# Mutating a minibinder against a Rhizobium VapC toxin

The target was a VapC family toxin from a type II toxin-antitoxin system of an unclassified Rhizobium.

Target sequence: MIVDSCILIDVSRGNQAALNFLLHQNERPAISMLTVVEVMRGVRKTSEETLFRALFEKMACVPVDLDISLRAGEYLRRYGPSHGVDLVDAVIASTAISMQKPLATLNLKHFPMFPDLARPY

Starting binder: MSKKRRKKLKKKLLKDKKKLVKRLEKLVESGSDDDDEIDRLIGQARAFGAIFKLTVDDDDDDDEADERAFRRMRRRLERLIEKVKKRRAQ

Folding the sequences together gives this model.
Amino acid sequence: MIVDSCILIDVSRGNQAALNFLLHQNERPAISMLTVVEVMRGVRKTSEETLFRALFEKMACVPVDLDISLRAGEYLRRYGPSHGVDLVDAVIASTAISMQKPLATLNLKHFPMFPDLARPY
Amino acid sequence: MSKKRRKKLKKKLLKDKKKLVKRLEKLVESGSDDDDEIDRLIGQARAFGAIFKLTVDDDDDDDEADERAFRRMRRRLERLIEKVKKRRAQ
């Protein structure tokens, strides 16, 4: 399972459905390194940083390789203007393809390349 | 992450959970009706505890004092949650 930043942010804000979703995965959840950047950019308190650092230790943090980068560029060309897909969205989607894993996100409209995507909670 | 860095994270998680529980306790004892803030603090305290537990379970070098403190804080949180439930049922 590749997990989007919105789920991690929900956990930090006390959302129990987000916490339960993450804790009940059958395998180690994964995130893009760009998700790490995005989450850490938004930190406002040292307690948030502590929580996220500890959480990242339990996740597979996937680097952006050339294959992921090339596919993300194709997604941006195809969906950027029409669907508001930004760089991080495209990299996350491409990472899910490269890892052959499903994507968990609350922002379904940002991932038009996955038409059957459903909210995890 | 190094063993030392992980140990520092565990101690900070416990310290931060303690702060959240103390803040929650003040709201509950004052009779606050700010249900949104009470629920947020409960959820955050649970998140910190869950992540602490995951961090501890991966580390063979567990501090017994930290484990005792974690269990005390979990029990304290549970009691506060029960108080909130009882007041809302009235």

All structures and binding outcomes described here were predicted by computation, not measured.

## The two binder helices at the interface

The mutant D16E+F48Y came out behind the starting design in the prediction. On binder helix 1, Asp16 had rested against target Ser47, whereas the longer Glu16 reached Thr50. On helix 2, Phe48 had lain against target Ser47 and Leu51, and Tyr48 hydrogen-bonded to their backbones. Burying a hydroxyl may have cost more than those bonds returned. The starting design remained the running best.

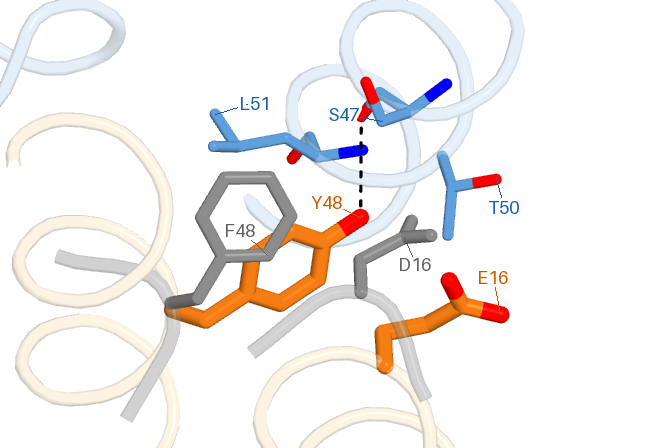
D16E and F48Y beside target Ser47, Thr50 and Leu51, with old side chains gray, new ones orange and target residues blue. The close-ups each come from a single predicted structure, whose polar contacts are dashed; the text goes by what most predictions agree on, which may be fewer bonds.

A47V+I51P gave a large predicted loss, and the binder could not be placed reliably. On helix 2, Ala47 had grazed target Val11, Leu19 and Leu51, while Ile51 had nestled against target Leu51, Ala54 and Leu55. Proline may have distorted the helix over this hydrophobic patch, or valine may have crowded it.

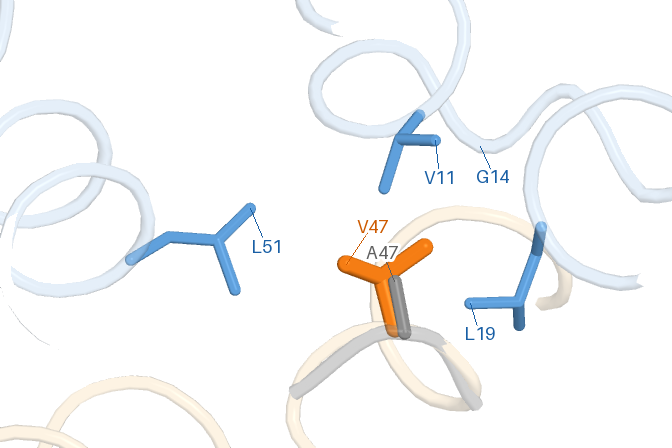
A47V, overlaid on the earlier design's pose, near target Val11, Leu19 and Leu51.

With R40K+R46F, predicted affinity was essentially unchanged. On helix 2, Lys40 skimmed target Arg13 and Gly14 as arginine had, and Phe46 took over the packing against target Gln16. The positive charge at binder position 46 therefore seemed dispensable.

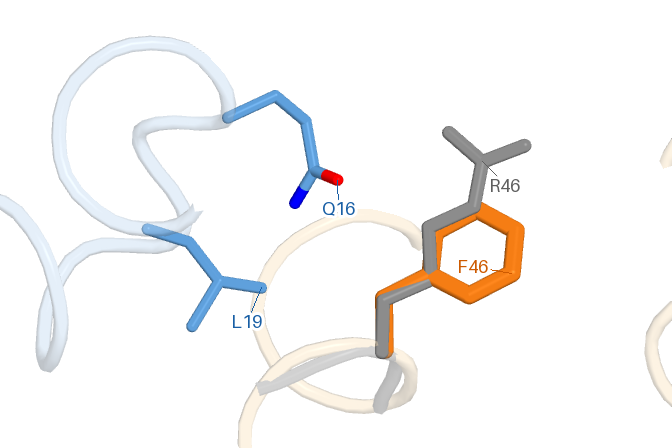
R46F beside target Gln16 and Leu19.

L9S+A47K fell far behind in the prediction, with no dependable binding arrangement. Leu9, on binder helix 1, had covered target Arg53 and Ala54. Serine offered less nonpolar surface there, and binder Lys47 probably forced a long, charged side chain toward a hydrophobic patch.

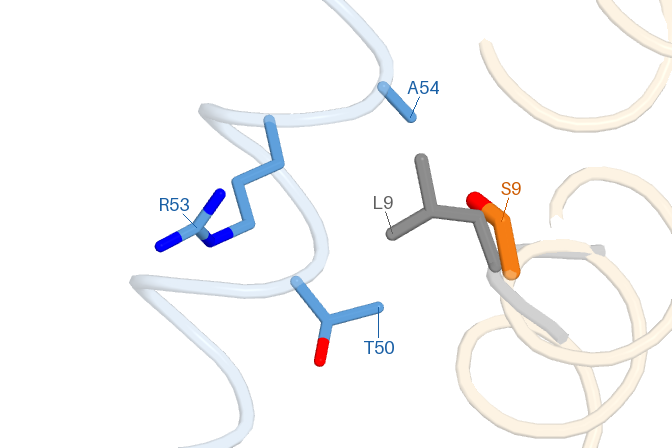
L9S, overlaid on the earlier design's pose, near target Thr50, Arg53 and Ala54.

For D16L+R46L, predicted affinity decreased sharply. Binder Leu16 kept the contact with target Ser47 and added Thr50, but binder Leu46 only brushed target Gln16, where arginine had packed. The backbone hydrogen bond from binder Gly43 to that glutamine also vanished. Both leucines may have been poor partners for these polar residues.

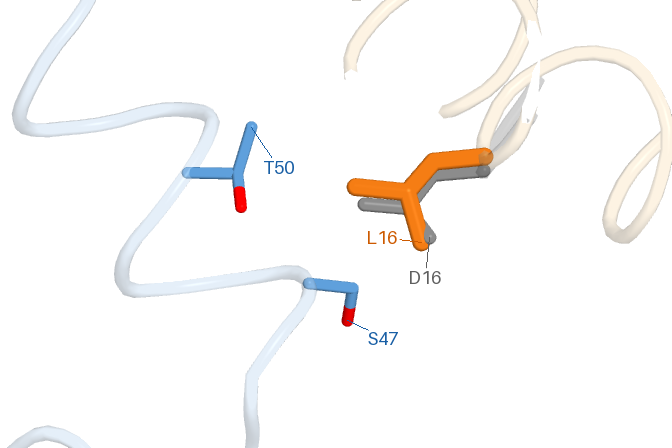
D16L beside target Ser47 and Thr50.

## Helix 1 and the surface around target Ala54

R6K+L9K produced a large predicted loss and no trustworthy model of the complex. Binder Arg6, on helix 1, had made no lasting target contact. The likelier cause was binder Lys9, which would have put a positive charge beside target Arg53 in place of leucine's packing.

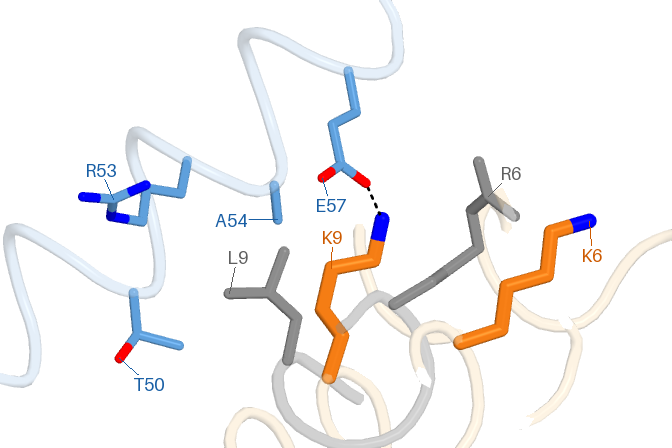
R6K and L9K with target Arg53, Ala54 and Glu57.

L9Q+F48V came out well behind the running best in the prediction. Binder Gln9 still met target Ala54 but no longer Arg53. Binder Val48, much shorter than phenylalanine, lost target Ser47 and hardly reached Leu51. Thinner packing on both helices plausibly explained the loss.

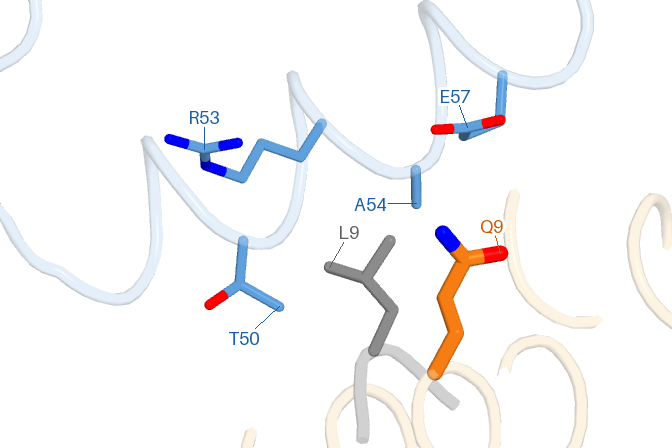
L9Q near target Thr50, Arg53, Ala54 and Glu57.

Predicted affinity dropped steeply with K10L+L27A. Neither helix 1 position touched the target consistently, before or after, yet binder Leu9 lost target Arg53 and binder Gln44 lost target Arg13. Direct contacts did not explain this, though the binder's own helix packing may have shifted.

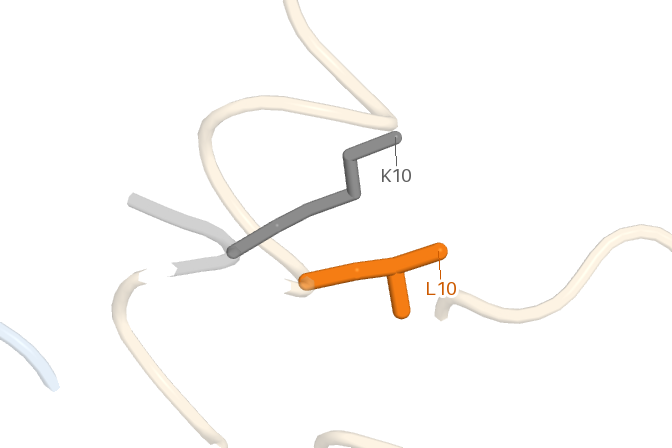
K10L, with no target residue close enough to be drawn.

L9F+I51F brought a large predicted loss. Both rings kept the old contacts, with binder Phe9 adding target Thr50 and binder Phe51 adding target Leu19 and Lys58. The wider contact did not account for the outcome, but the rigid rings may have fitted less comfortably than the aliphatic side chains.

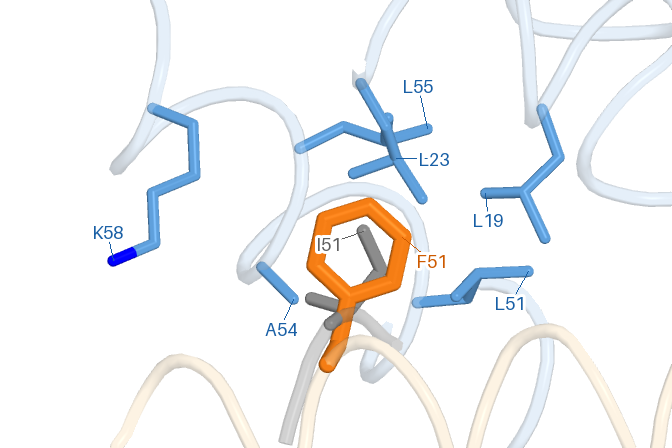
I51F among target Leu19, Leu51, Ala54, Leu55 and Lys58.

The mutant L9Y+L54D landed far behind in the prediction, and its position on the target was uncertain. Binder Leu54, on helix 2, had leaned on target Leu23 and made a backbone hydrogen bond to Lys58. Aspartate probably suited that leucine neighbour poorly, while binder Tyr9 again introduced a bulky ring.

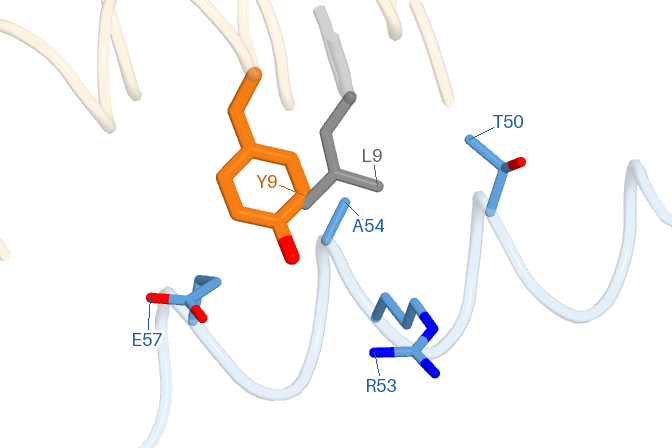
L9Y near target Thr50, Arg53, Ala54 and Glu57.

## The rim, from target Lys58 to Thr46 and Gln16

R6K+T55I came out about level with the running best in the prediction. Binder Lys6, like arginine, found no steady partner, and Ile55 on helix 2 touched target Ala54 and Lys58 as lightly as threonine had. The apparent tolerance of R6K pointed to L9K as the trouble in R6K+L9K.

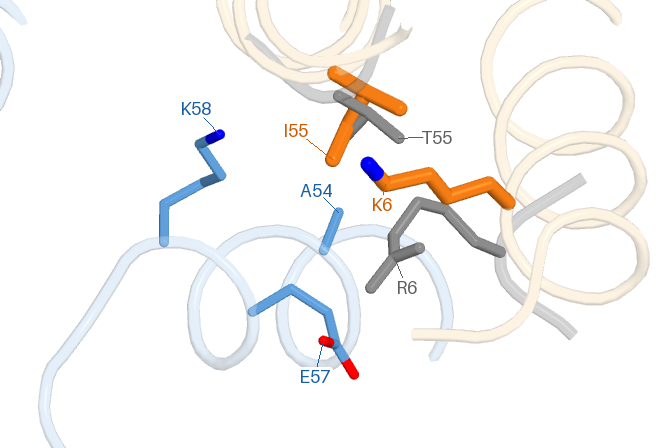
R6K and T55I with target Ala54, Glu57 and Lys58.

L13F+D16K greatly decreased predicted affinity. On helix 1, Leu13 had spanned target Thr50, Leu51 and Ala54, but Phe13 let go of the leucine. Binder Lys16 gained a hydrogen bond to target Thr46, while helix 2 lost its bonds from Gly43 to target Gln16 and from Gln44 to the target Ser12 backbone. The larger side chains may have tilted the binder.

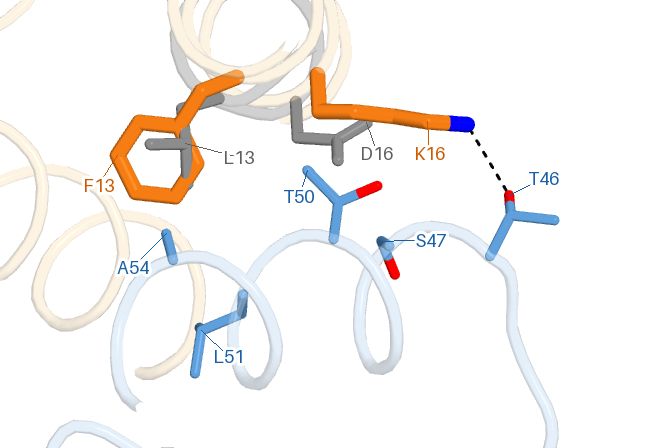
L13F and D16K beside target Thr46, Ser47, Thr50, Leu51 and Ala54.

With L9D+R46Q, the predicted loss was large, and no convincing complex emerged. Binder Leu9 had packed against target Arg53 and Ala54, and binder Arg46 against target Gln16. Aspartate might have paired with the target arginine, but the result suggested that nonpolar packing mattered more, although R46Q could also have contributed.

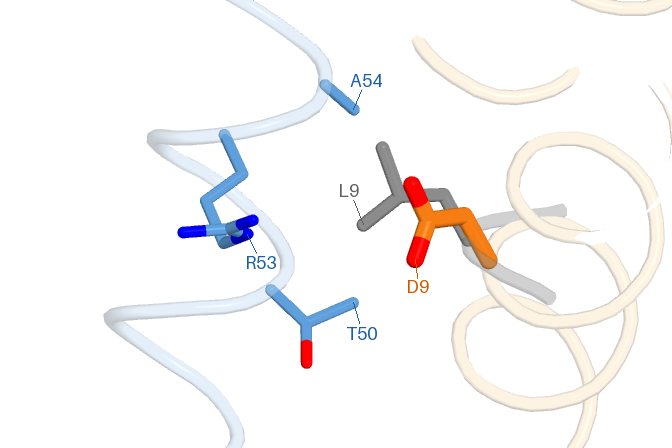
L9D near target Thr50, Arg53 and Ala54.

M1V+G43Y trailed far behind in the prediction, without a well-defined binding mode. Binder Met1, in the terminal loop, had touched target Glu57. Gly43 had brought the helix 2 backbone within hydrogen-bonding distance of target Gln16, which probably left no room for a tyrosine ring.

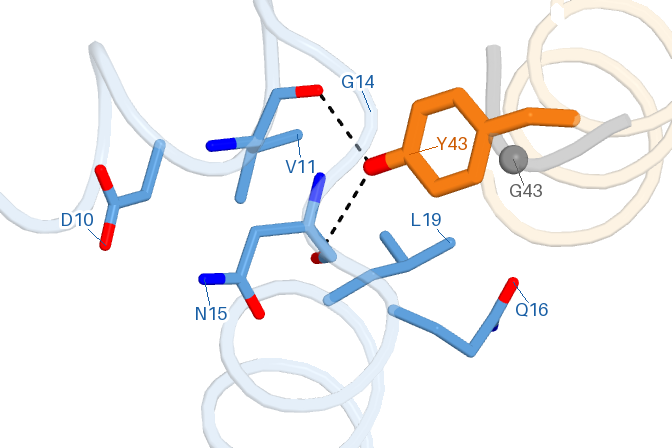
G43Y near target Val11, Gly14, Gln16 and Leu19.

## Along the target helix from Thr50 to Lys58

L9M+D16E gave a predicted gain. Binder Met9 preserved leucine's contacts with target Arg53 and Ala54, perhaps fitting more easily because it is nonpolar, unbranched and flexible. Binder Glu16 kept target Ser47 and added Thr50. Elsewhere, binder Arg46 hydrogen-bonded to target Gln16, binder Ala50 met target Leu23, and binder Arg23 no longer sat near the like charge of target Lys45. D16E had also appeared in a losing pair, and neither mutation was tested alone. Both were carried forward in the new running best.

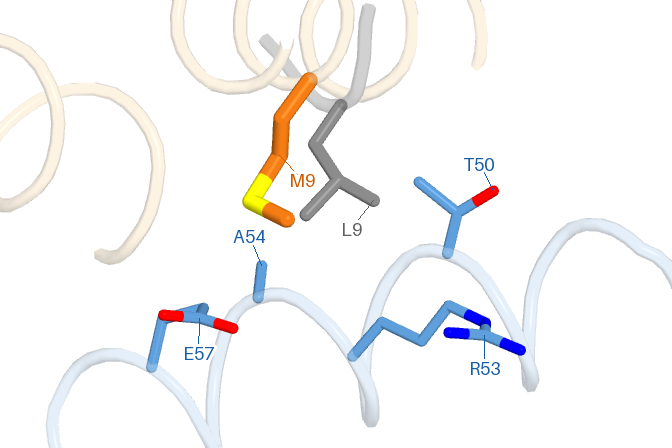
L9M near target Thr50, Arg53, Ala54 and Glu57.

K12A+T55Y, added to that running best, increased predicted affinity. Binder Thr55 had only grazed target Lys58, whereas Tyr55 lay against both Ala54 and Lys58 and hydrogen-bonded to the alanine's backbone. On helix 1, Ala12 stayed as marginal to target Thr50 as lysine had been. Binder Glu16 also reached target Thr46, though the newly gained contacts of binder Arg46 and Ala50 lapsed. Tyrosine seemed the likelier contributor, but its effect was not isolated. Both mutations were kept.

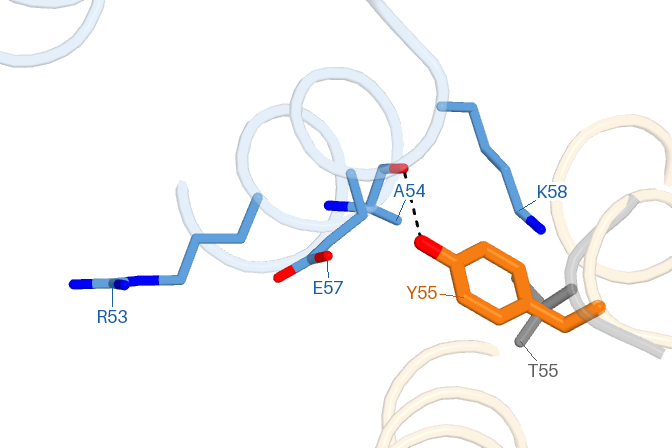
T55Y beside target Arg53, Ala54, Glu57 and Lys58.

## The interface as a whole

The best design overall carried L9M+K12A+D16E+T55Y. It came out far ahead of the start in the prediction, with a confidently modelled interface.

Final binder: MSKKRRKKMKKALLKEKKKLVKRLEKLVESGSDDDDEIDRLIGQARAFGAIFKLYVDDDDDDDEADERAFRRMRRRLERLIEKVKKRRAQ

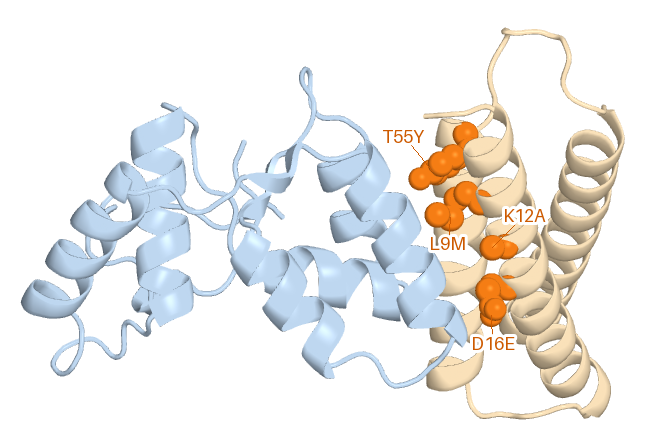
The final complex, with the target pale blue, the binder pale orange and the mutated side chains as orange spheres.

The predictions favored a hydrophobic centre of well-matched size: binder Met9 and Leu13 around target Ala54, binder Phe48 and Ile51 around target Leu51, and small binder Ala47 and Ala50 against target Leu19. At the edges, they favored keeping the hydrogen bonds from binder Gly43, Gln44 and Leu54 to target Gln16, Ser12 and Lys58, respectively. The preferred design also had a long polar side chain, Glu16, beside target Thr46, Ser47 and Thr50, and a hydrogen-bonding ring, Tyr55, beside target Ala54 and Lys58.

Because the mutations came in pairs, the warnings remained inferences. The predictions argued against polar, charged or aromatic residues at binder position 9, added bulk at 13, 43, 47 or 51, proline within helix 2, a shortened side chain at 48 and aspartate at 54. They favored close fit over extra contact, and caution even at helix positions that did not touch the target.